# Fitting a nanobody to a helix and tail of limonene-1,2-epoxide hydrolase

This site on bacterial limonene-1,2-epoxide hydrolase posed a problem of mixed chemistry. A helix near the C terminus presented methionines and a tyrosine beside polar amides, while the neighbouring loops and tail offered prolines, aliphatic side chains and exposed backbone. A binder had to cover the greasy surfaces without leaving buried polar groups unpaired.

Target sequence: MSNSDVITAFCEAWAERDLDKIMDFFTDDAVYHNIPVDPASVGKEEIRAVIESFTAAPQSIEFKVHHQAESSDGVVMNERTDVFRIGDGAIQLRVMGTFELTDGKISAWRDYFDMQQYMNQLPQQGQSS

Starting nanobody: DVQLQASGGGSVQAGGSLRLSCVASQNIKRFFYMGWYRQVPGSQRERVALILLNYRQYAGSVEGRFTISRDNAKNSIYLQMNNLKPEDSAVYYCRAESKDDYWGQGTQVTVSS

Folding the sequences together gives this model.
Amino acid sequence: MSNSDVITAFCEAWAERDLDKIMDFFTDDAVYHNIPVDPASVGKEEIRAVIESFTAAPQSIEFKVHHQAESSDGVVMNERTDVFRIGDGAIQLRVMGTFELTDGKISAWRDYFDMQQYMNQLPQQGQSS
Amino acid sequence: DVQLQASGGGSVQAGGSLRLSCVASQNIKRFFYMGWYRQVPGSQRERVALILLNYRQYAGSVEGRFTISRDNAKNSIYLQMNNLKPEDSAVYYCRAESKDDYWGQGTQVTVSS
């Protein structure tokens, strides 16, 4: 199974919103960094906390991979749209991801995205009636 | 089942300060985001402040005067409101969204000139 195949399976696994299954893709000492948000999460405990905040709330999650490439030294990069459906709405976040793997598990994951694009999609008005 | 309890409203003169509190019945780390909204009669509830991870965002009309904060140990968010103006008078609601959308009961803020 190529590193690229592992990342394809990883992205598809988010649709099940199964936190334990998602966490099985990481090495014990993996580093996860949403680049606009410091600091990075180091190790499974910290990574689990961040991923739990994103997997518990939405009714559905889809990582729509548009392009994916693997470098000669095994680094996987993809361009995707991450769709989170919450209530009657959806947040669509355009992301460039970089994945480093060790023995078929993610040892580093960096997502590059526009944080303002994300925040502007959260509800500006609530139900009044 | 999640309950949000908002408090800290009251009456103040223009230029005064108030601090609103919102206590959740669950660990607030489980919410996608939390925020404060306000409503005047005849209008929709409008977002005043939002907190997601370490990011905070404010409505333009309150930026520089209001500060949202979070205390995970107390399952609480707060809204510090400084230099209050009569147009800040409203019922203030805390909100948390996860699988479902949760609202606290409102707390009235009244600012007299």
């Amino acid at each position: 199974m190529s590193n690229s195949d592992v990342i394809t399976a990883f992205c598809e696994a988010w649709a099940e919103r199964d936190l334990d299954k998602i966490m099985d893709f990481f090495t014990d000492d993996a580093v996860y960094h949403n680049i606009p948000v410091d600091p990075a999460s180091v190790g499974k405990e910290e990574i689990r906390a961040v991923i739990e905040s994103f997997t518990a709330a939405p009714q559905s999650i889809e990582f729509k991979v548009h392009h994916q490439a693997e470098s000669s030294d095994g680094v996987v990069m993809n361009e995707r749209t991450d769709v989170f459906r919450i209530g009657d709405g959806a947040i669509q976040l355009r992301v460039m991801g970089t994945f480093e793997l060790t023995d078929g598990k993610i040892s580093a994951w960096r997502d590059y995205f526009d944080m303002q694009q994300y925040m502007n999609q959260l509800p500006q008005q609530g139900q009044s009636s | 089942d999640v309950q949000l309890q908002a408090s800290g409203g009251g009456s103040v003169q223009a230029g005064g300060s108030l601090r609103l509190s919102c206590v959740a019945s669950q660990n607030i780390k489980r919410f996608f985001y939390m925020g404060w909204y306000r409503q005047v009669p005849g209008s929709q509830r409008e977002r005043v402040a939002l907190i997601l991870l370490n990011y905070r965002q404010y409505a333009g009309s309150v930026e520089g005067r209001f500060t949202i904060s979070r205390d995970n140990a107390k399952n609480s968010i707060y809204l510090q409101m400084n230099n209050l103006k009569p147009e800040d008078s409203a019922v203030y609601y805390c909100r948390a969204e996860s699988k479902d959308d949760y609202w606290g009961q409102g707390t009235q803020v009244t600012v007299s000139s």

Every structure and every effect on binding described here was computed, not measured. Residues are numbered sequentially along each chain, not by an antibody scheme. All substitutions were in the binder, and each mutant was made from, and compared with, the best design so far, called the incumbent.

## CDR2 on the helix and the edge of CDR1

The first mutant was Leu52→Ile + Gln57→Ala. Binder Leu52 had rested on target Tyr118, and Gln57 on target Met119. The mutant ranked about level with the starting design, which remained the incumbent. Both new side chains kept the same partners, suggesting that this pose made little use of the amide at position 57.

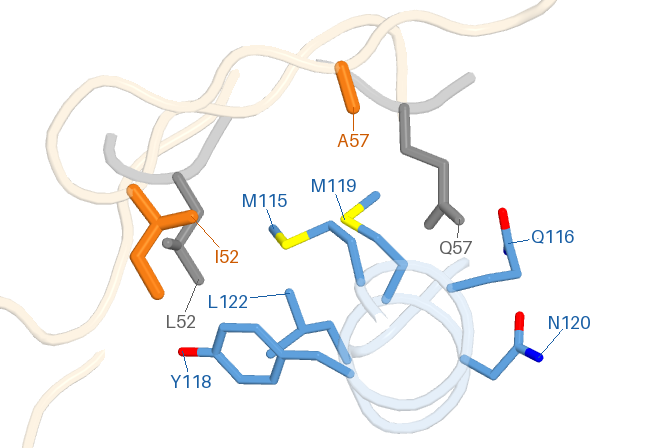
Leu52→Ile + Gln57→Ala near target Met115, Tyr118 and Met119, with old side chains in gray, new ones in orange and target residues in blue. In every panel, a dashed line is a polar contact in that particular model; some don't hold up in repeat predictions, and the text doesn't count them.

Leu52→Ile was then made alone, again changing the residue that lay against target Tyr118. Predicted affinity was essentially unchanged. The isoleucine reached target Met115 and Met119 as well as Tyr118, but the wider contact brought no evident benefit, so either aliphatic shape seemed adequate.

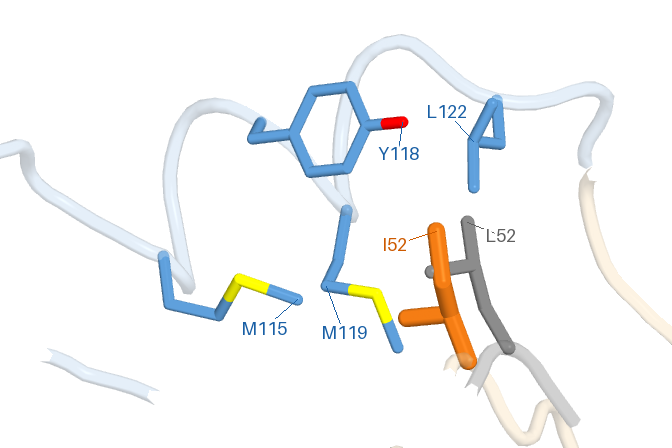
Leu52→Ile beside target Met115, Tyr118, Met119 and Leu122.

Arg30→Gln removed a positive charge from a CDR1 residue that only grazed target Ala56. The ranking held steady. The glutamine brushed target Ala57 just as lightly, as might be expected of a peripheral position.

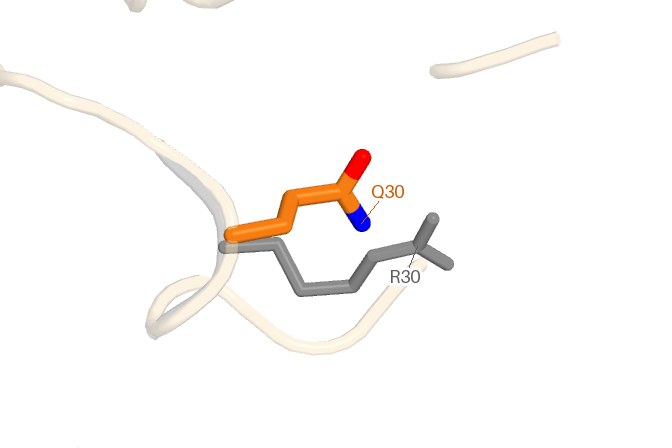
Arg30→Gln, with no target residue near enough to be drawn.

Tyr55→Phe took the hydroxyl off a ring that sat against target Val37, Met115 and Met119. This mutant ranked alongside the incumbent. The phenylalanine kept the methionines and met target Pro36 instead of Val37, while binder Glu97 and Ser98 lost contact with target Ile86 and Ala57. The hydroxyl appeared dispensable in this design.

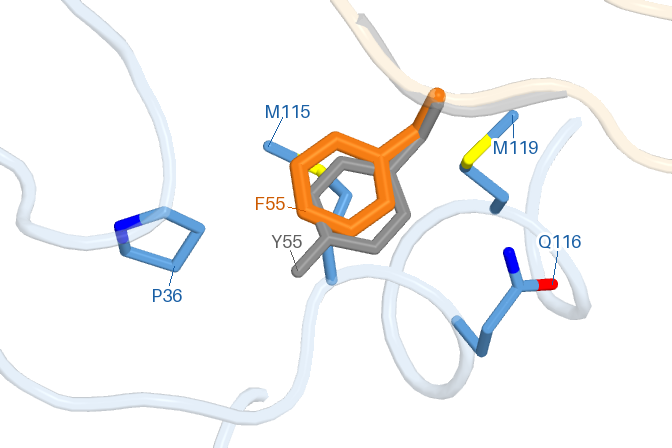
Tyr55→Phe near target Pro36, Met115 and Met119, with the old binder superimposed on the new pose.

## The nonpolar face across the CDRs

Leu50→Lys + Glu97→Met changed a CDR2 leucine that covered target Met119 and Leu122, and a CDR3 glutamate that leaned on target Ile86. Predicted affinity was lower. The complex could not be modelled with confidence, leaving the new contacts unknown. Burying a lysine charge against nonpolar side chains was a plausible cost, although neither substitution was tested alone.

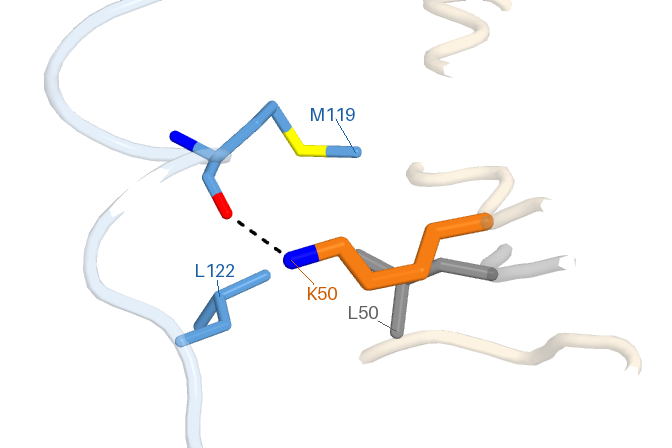
Leu50→Lys beside target Met119 and Leu122.

The next mutant combined Phe32→Leu + Leu52→Asn + Leu53→Gly + Arg95→Glu. Binder Phe32 had nestled among target Phe54, Ala57, Ile86, Ile91 and Tyr118, while the other three touched target Tyr118, Phe54 and Pro123, respectively. It ranked below the incumbent and gave no reliable binding geometry. Lost hydrophobic surface in CDR2 or the charge reversal at position 95 could have contributed.

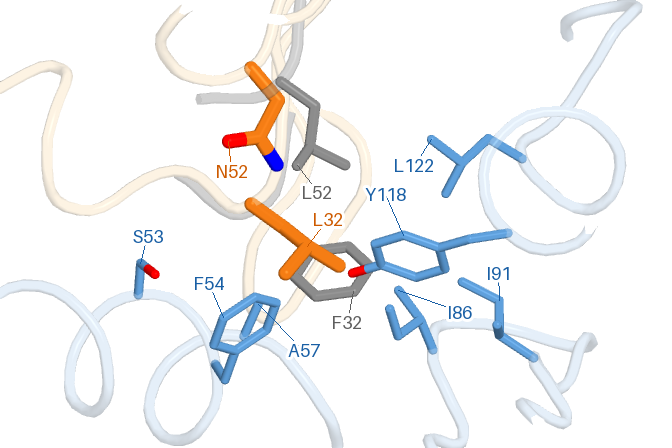
Phe32→Leu and Leu52→Asn near target Phe54, Ile86, Ile91 and Tyr118, with the mutant overlaid on the incumbent's pose.

Tyr33→Phe altered the CDR1 ring lying on target Leu122 and Pro123. There was no appreciable change in predicted affinity. The phenylalanine preserved that packing, though binder Tyr55 slipped off target Val37. The ring probably mattered more here than its hydroxyl.

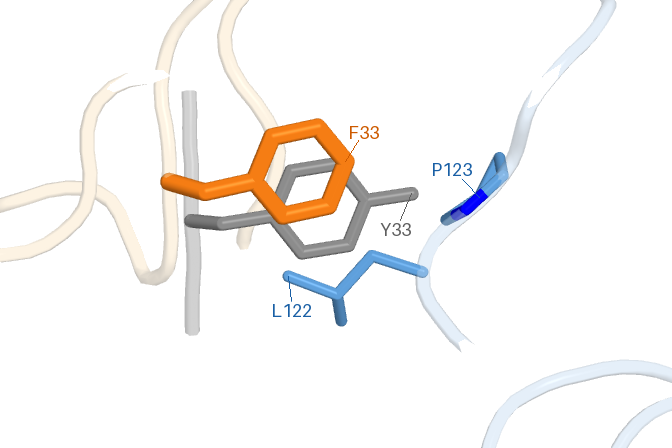
Tyr33→Phe against target Leu122 and Pro123.

## Binder loops facing target loops

In Tyr55→Val + Glu97→Leu + Ser98→Phe + Lys99→Met, the tyrosine had contacted target Val37, Met115 and Met119. In CDR3, Glu97 had touched target Ile86, Ser98 had touched target Ala57, and Lys99 had shared a backbone hydrogen bond with that alanine. The combination ranked lower. No trustworthy pose emerged; valine may have been too short to cover the methionines, or the bulkier CDR3 may have fitted poorly.

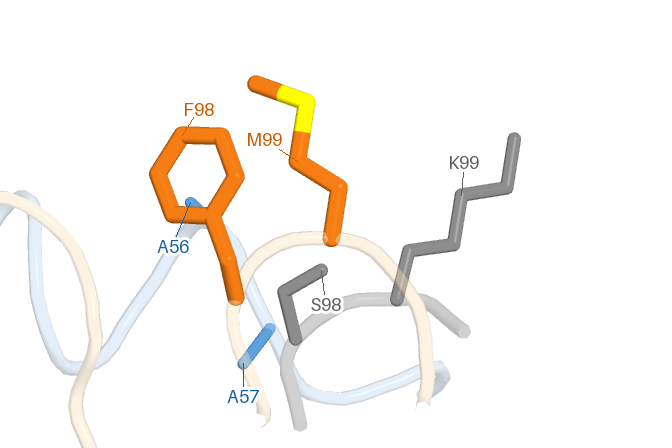
Lys99→Met and Ser98→Phe near target Ala56 and Ala57, with the mutant overlaid on the incumbent's pose.

Arg30→Leu + Leu52→Phe + Asn54→Ile + Ser98→Leu involved all three CDRs. The arginine had skimmed target Ala56, the leucine and serine had met target Tyr118 and Ala57, and the asparagine had hydrogen-bonded to the backbone of target Asp38. Predicted affinity came out lower, and the binder's placement was uncertain. An isoleucine side chain cannot make that hydrogen bond, which was one possible cause among several.

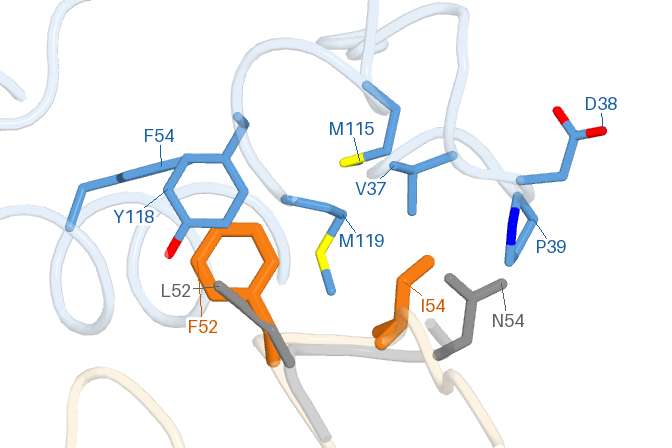
Asn54→Ile and Leu52→Phe near target Val37, Asp38, Met115 and Tyr118.

Phe32→Asn, still on the starting design, put a small amide in place of the ring surrounded by target Phe54, Ala57, Ile86, Ile91 and Tyr118. The mutant ranked far higher and became the incumbent.

Asn32 made no persistent contact, and the pose shifted. Binder Leu52 gained target Met115 and Met119, and binder Leu53 gained target Val37. Meanwhile binder Tyr33, Tyr55 and Glu97 parted from target Pro123, Val37 and Ile86, respectively. The phenylalanine, well packed as it looked, may have kept CDR2 from settling onto the helix. The earlier leucine at this position had come with other substitutions, so it did not test that idea.

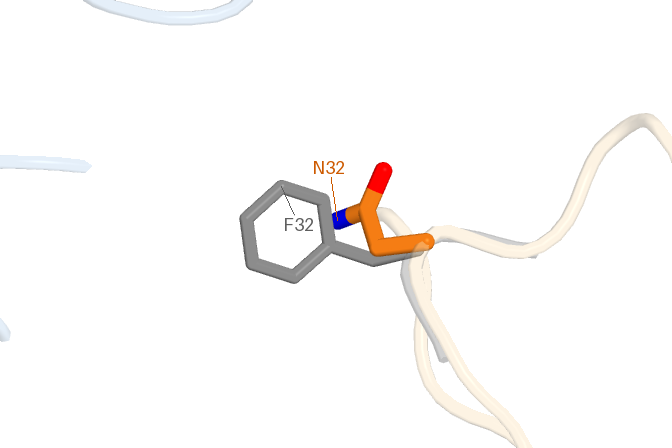
Phe32→Asn, with the old binder superimposed on the new pose and no target residue close enough to show.

## The helix amides and the start of the tail

Tyr33→Asn + Arg56→Tyr + Gln57→Met + Arg95→Gln was built on the Asn32 design. In its shifted pose, binder Tyr33 lay on target Leu122, Arg95 lay on target Pro123, and the backbone of Arg56 hydrogen-bonded to target Gln116. Binder Gln57 now hydrogen-bonded to target Gln116 and Asn120 while resting on Met119. Predicted affinity was far lower, with no dependable model of the complex. Losing the ring at 33 and the amide at 57 were both likely liabilities.

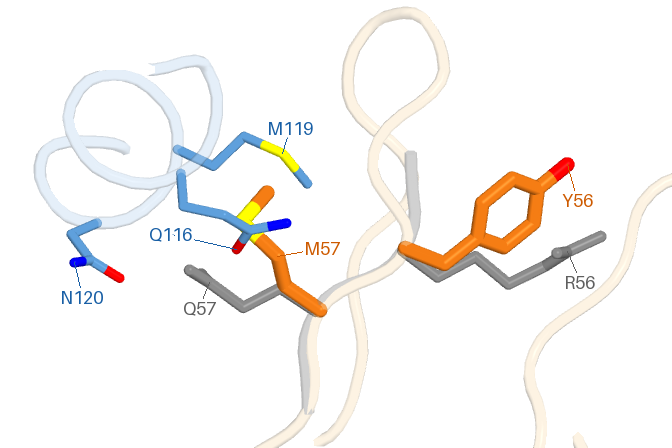
Gln57→Met and Arg56→Tyr near target Gln116, Met119 and Asn120, with the mutant overlaid on the incumbent's pose.

Gln57→His changed only the side chain bonded to target Gln116 and Asn120. It ranked far lower than the incumbent, and its contacts could not be assigned reliably. Histidine is polar, but its rigid ring probably could not reproduce the amide's donor and acceptor geometry. Alanine had been tolerated here earlier, before the pose shifted and those bonds formed.

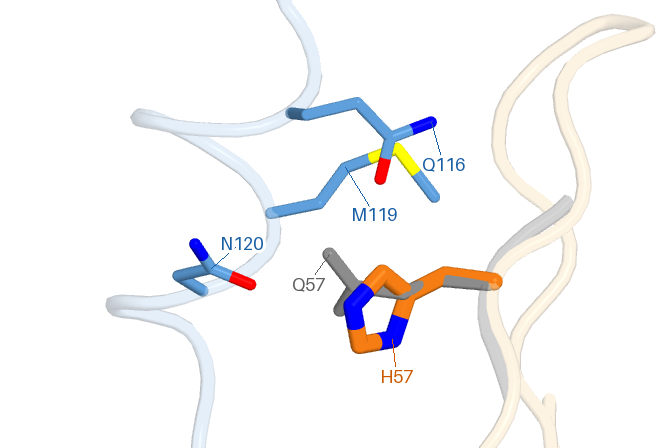
Gln57→His near target Gln116, Met119 and Asn120, with the mutant overlaid on the incumbent's pose.

Tyr55→His + Gln57→Asn replaced the same glutamine together with the tyrosine, which now hydrogen-bonded to the backbone of target Pro36 and covered Met115 and Met119. Predicted affinity was higher, and both substitutions were carried forward. His55 and Asn57 retained the hydrogen bonds and packing of their predecessors, so the contacts did not explain the gain. Smaller side chains with similar chemistry may have fitted more snugly, but neither could be credited alone.

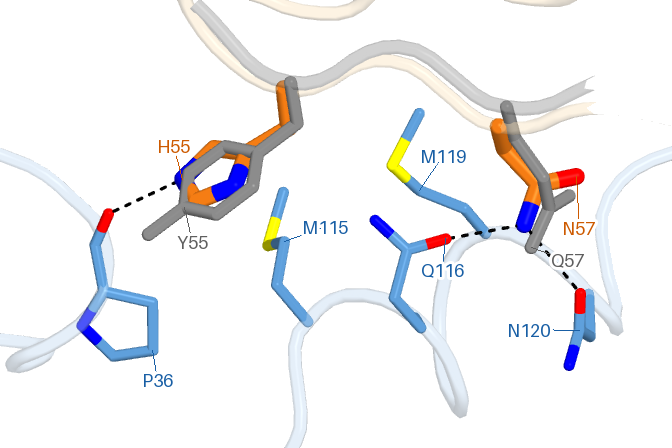
Tyr55→His + Gln57→Asn beside target Pro36, Met115, Gln116, Met119 and Asn120.

Tyr33→Asn + Arg56→His exchanged the ring on target Leu122 and the residue whose backbone bonded to target Gln116. The pair ranked far below the new incumbent and yielded no convincing pose. Since a backbone bond need not depend on the side chain, loss of aromatic packing at 33 seemed the likelier cause, though it was not isolated.

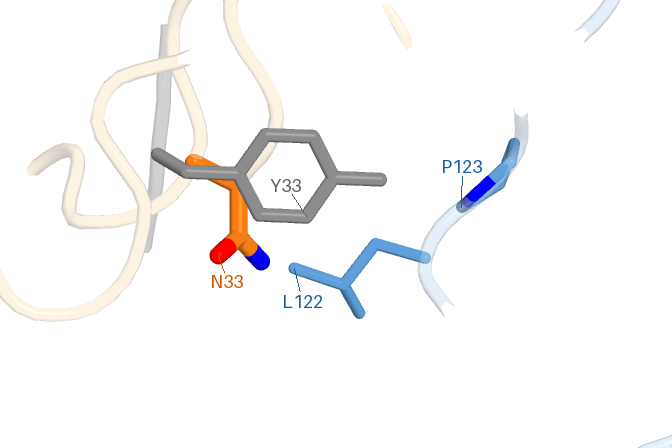
Tyr33→Asn near target Leu122 and Pro123, with the mutant overlaid on the incumbent's pose.

Lys29→Arg + Tyr33→Trp + Leu53→Ser + Arg56→Thr spanned CDR1 and CDR2. The lysine had no stable partner, the tyrosine touched target Leu122, the leucine touched target Val37, and the arginine's backbone bonded to target Gln116. This mutant ranked higher and replaced the incumbent.

Trp33 covered target Pro123 as well as Leu122, and Thr56 kept the backbone bond. Ser53 only brushed target Val37 and Asp38, and Arg29 remained without a steady contact. The broader indole ring was an attractive explanation, but the four substitutions were only assessed together.

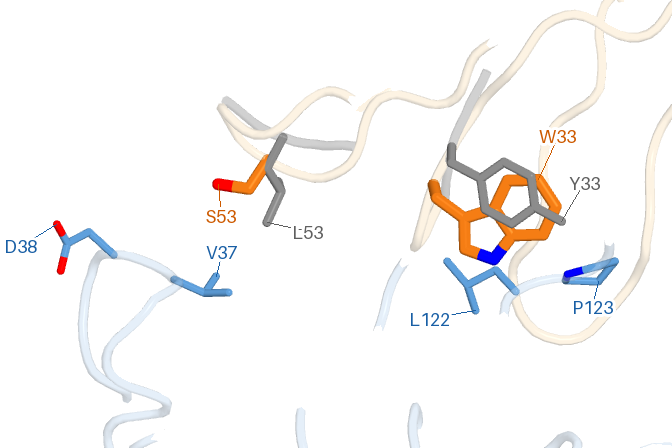
Tyr33→Trp and Leu53→Ser near target Val37, Asp38, Leu122 and Pro123.

## The whole interface

The best design carried Lys29→Arg + Phe32→Asn + Tyr33→Trp + Leu53→Ser + Tyr55→His + Arg56→Thr + Gln57→Asn. It ranked far higher than the start, and its interface was predicted with moderate confidence.

Final sequence: DVQLQASGGGSVQAGGSLRLSCVASQNIRRFNWMGWYRQVPGSQRERVALILSNHTNYAGSVEGRFTISRDNAKNSIYLQMNNLKPEDSAVYYCRAESKDDYWGQGTQVTVSS

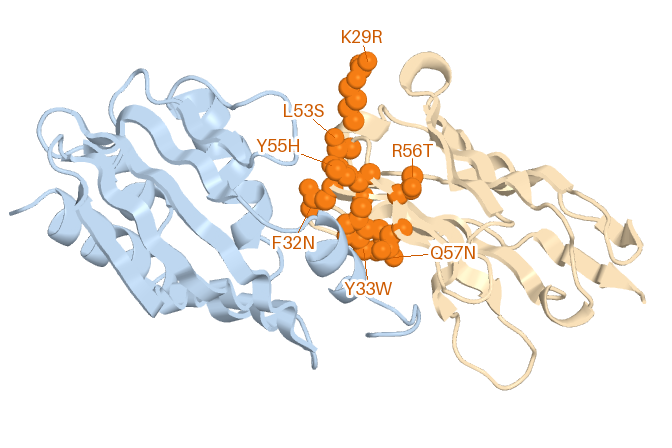
The final complex, with the target in pale blue, the binder in pale orange and side chains that differ from the start as orange spheres.

Along the target helix, the predictions favored aliphatic side chains at binder positions 50 and 52, covering target Met115, Tyr118, Met119 and the adjoining Leu122. At binder 55 they favored a ring that could cover the methionines and hydrogen-bond to target Pro36, and at binder 57 an amide facing target Gln116 and Asn120. Binder position 56 contributed through its backbone.

In CDR1, the preferred combination was a small polar residue at 32 and an aromatic ring at 33, over target Leu122 and Pro123. Binder Arg95 and framework residues Tyr37, Gln44 to Arg47 and Trp103 held the target's tail through packing and hydrogen bonds, many to its backbone, although the framework was never varied.

The clearest things to avoid were phenylalanine at binder 32 and, once the pose had shifted, histidine at 57. Combined mutants also argued, less directly, against a charge at 50, losing the ring at 33 or 55, and making polar loop residues hydrophobic wholesale.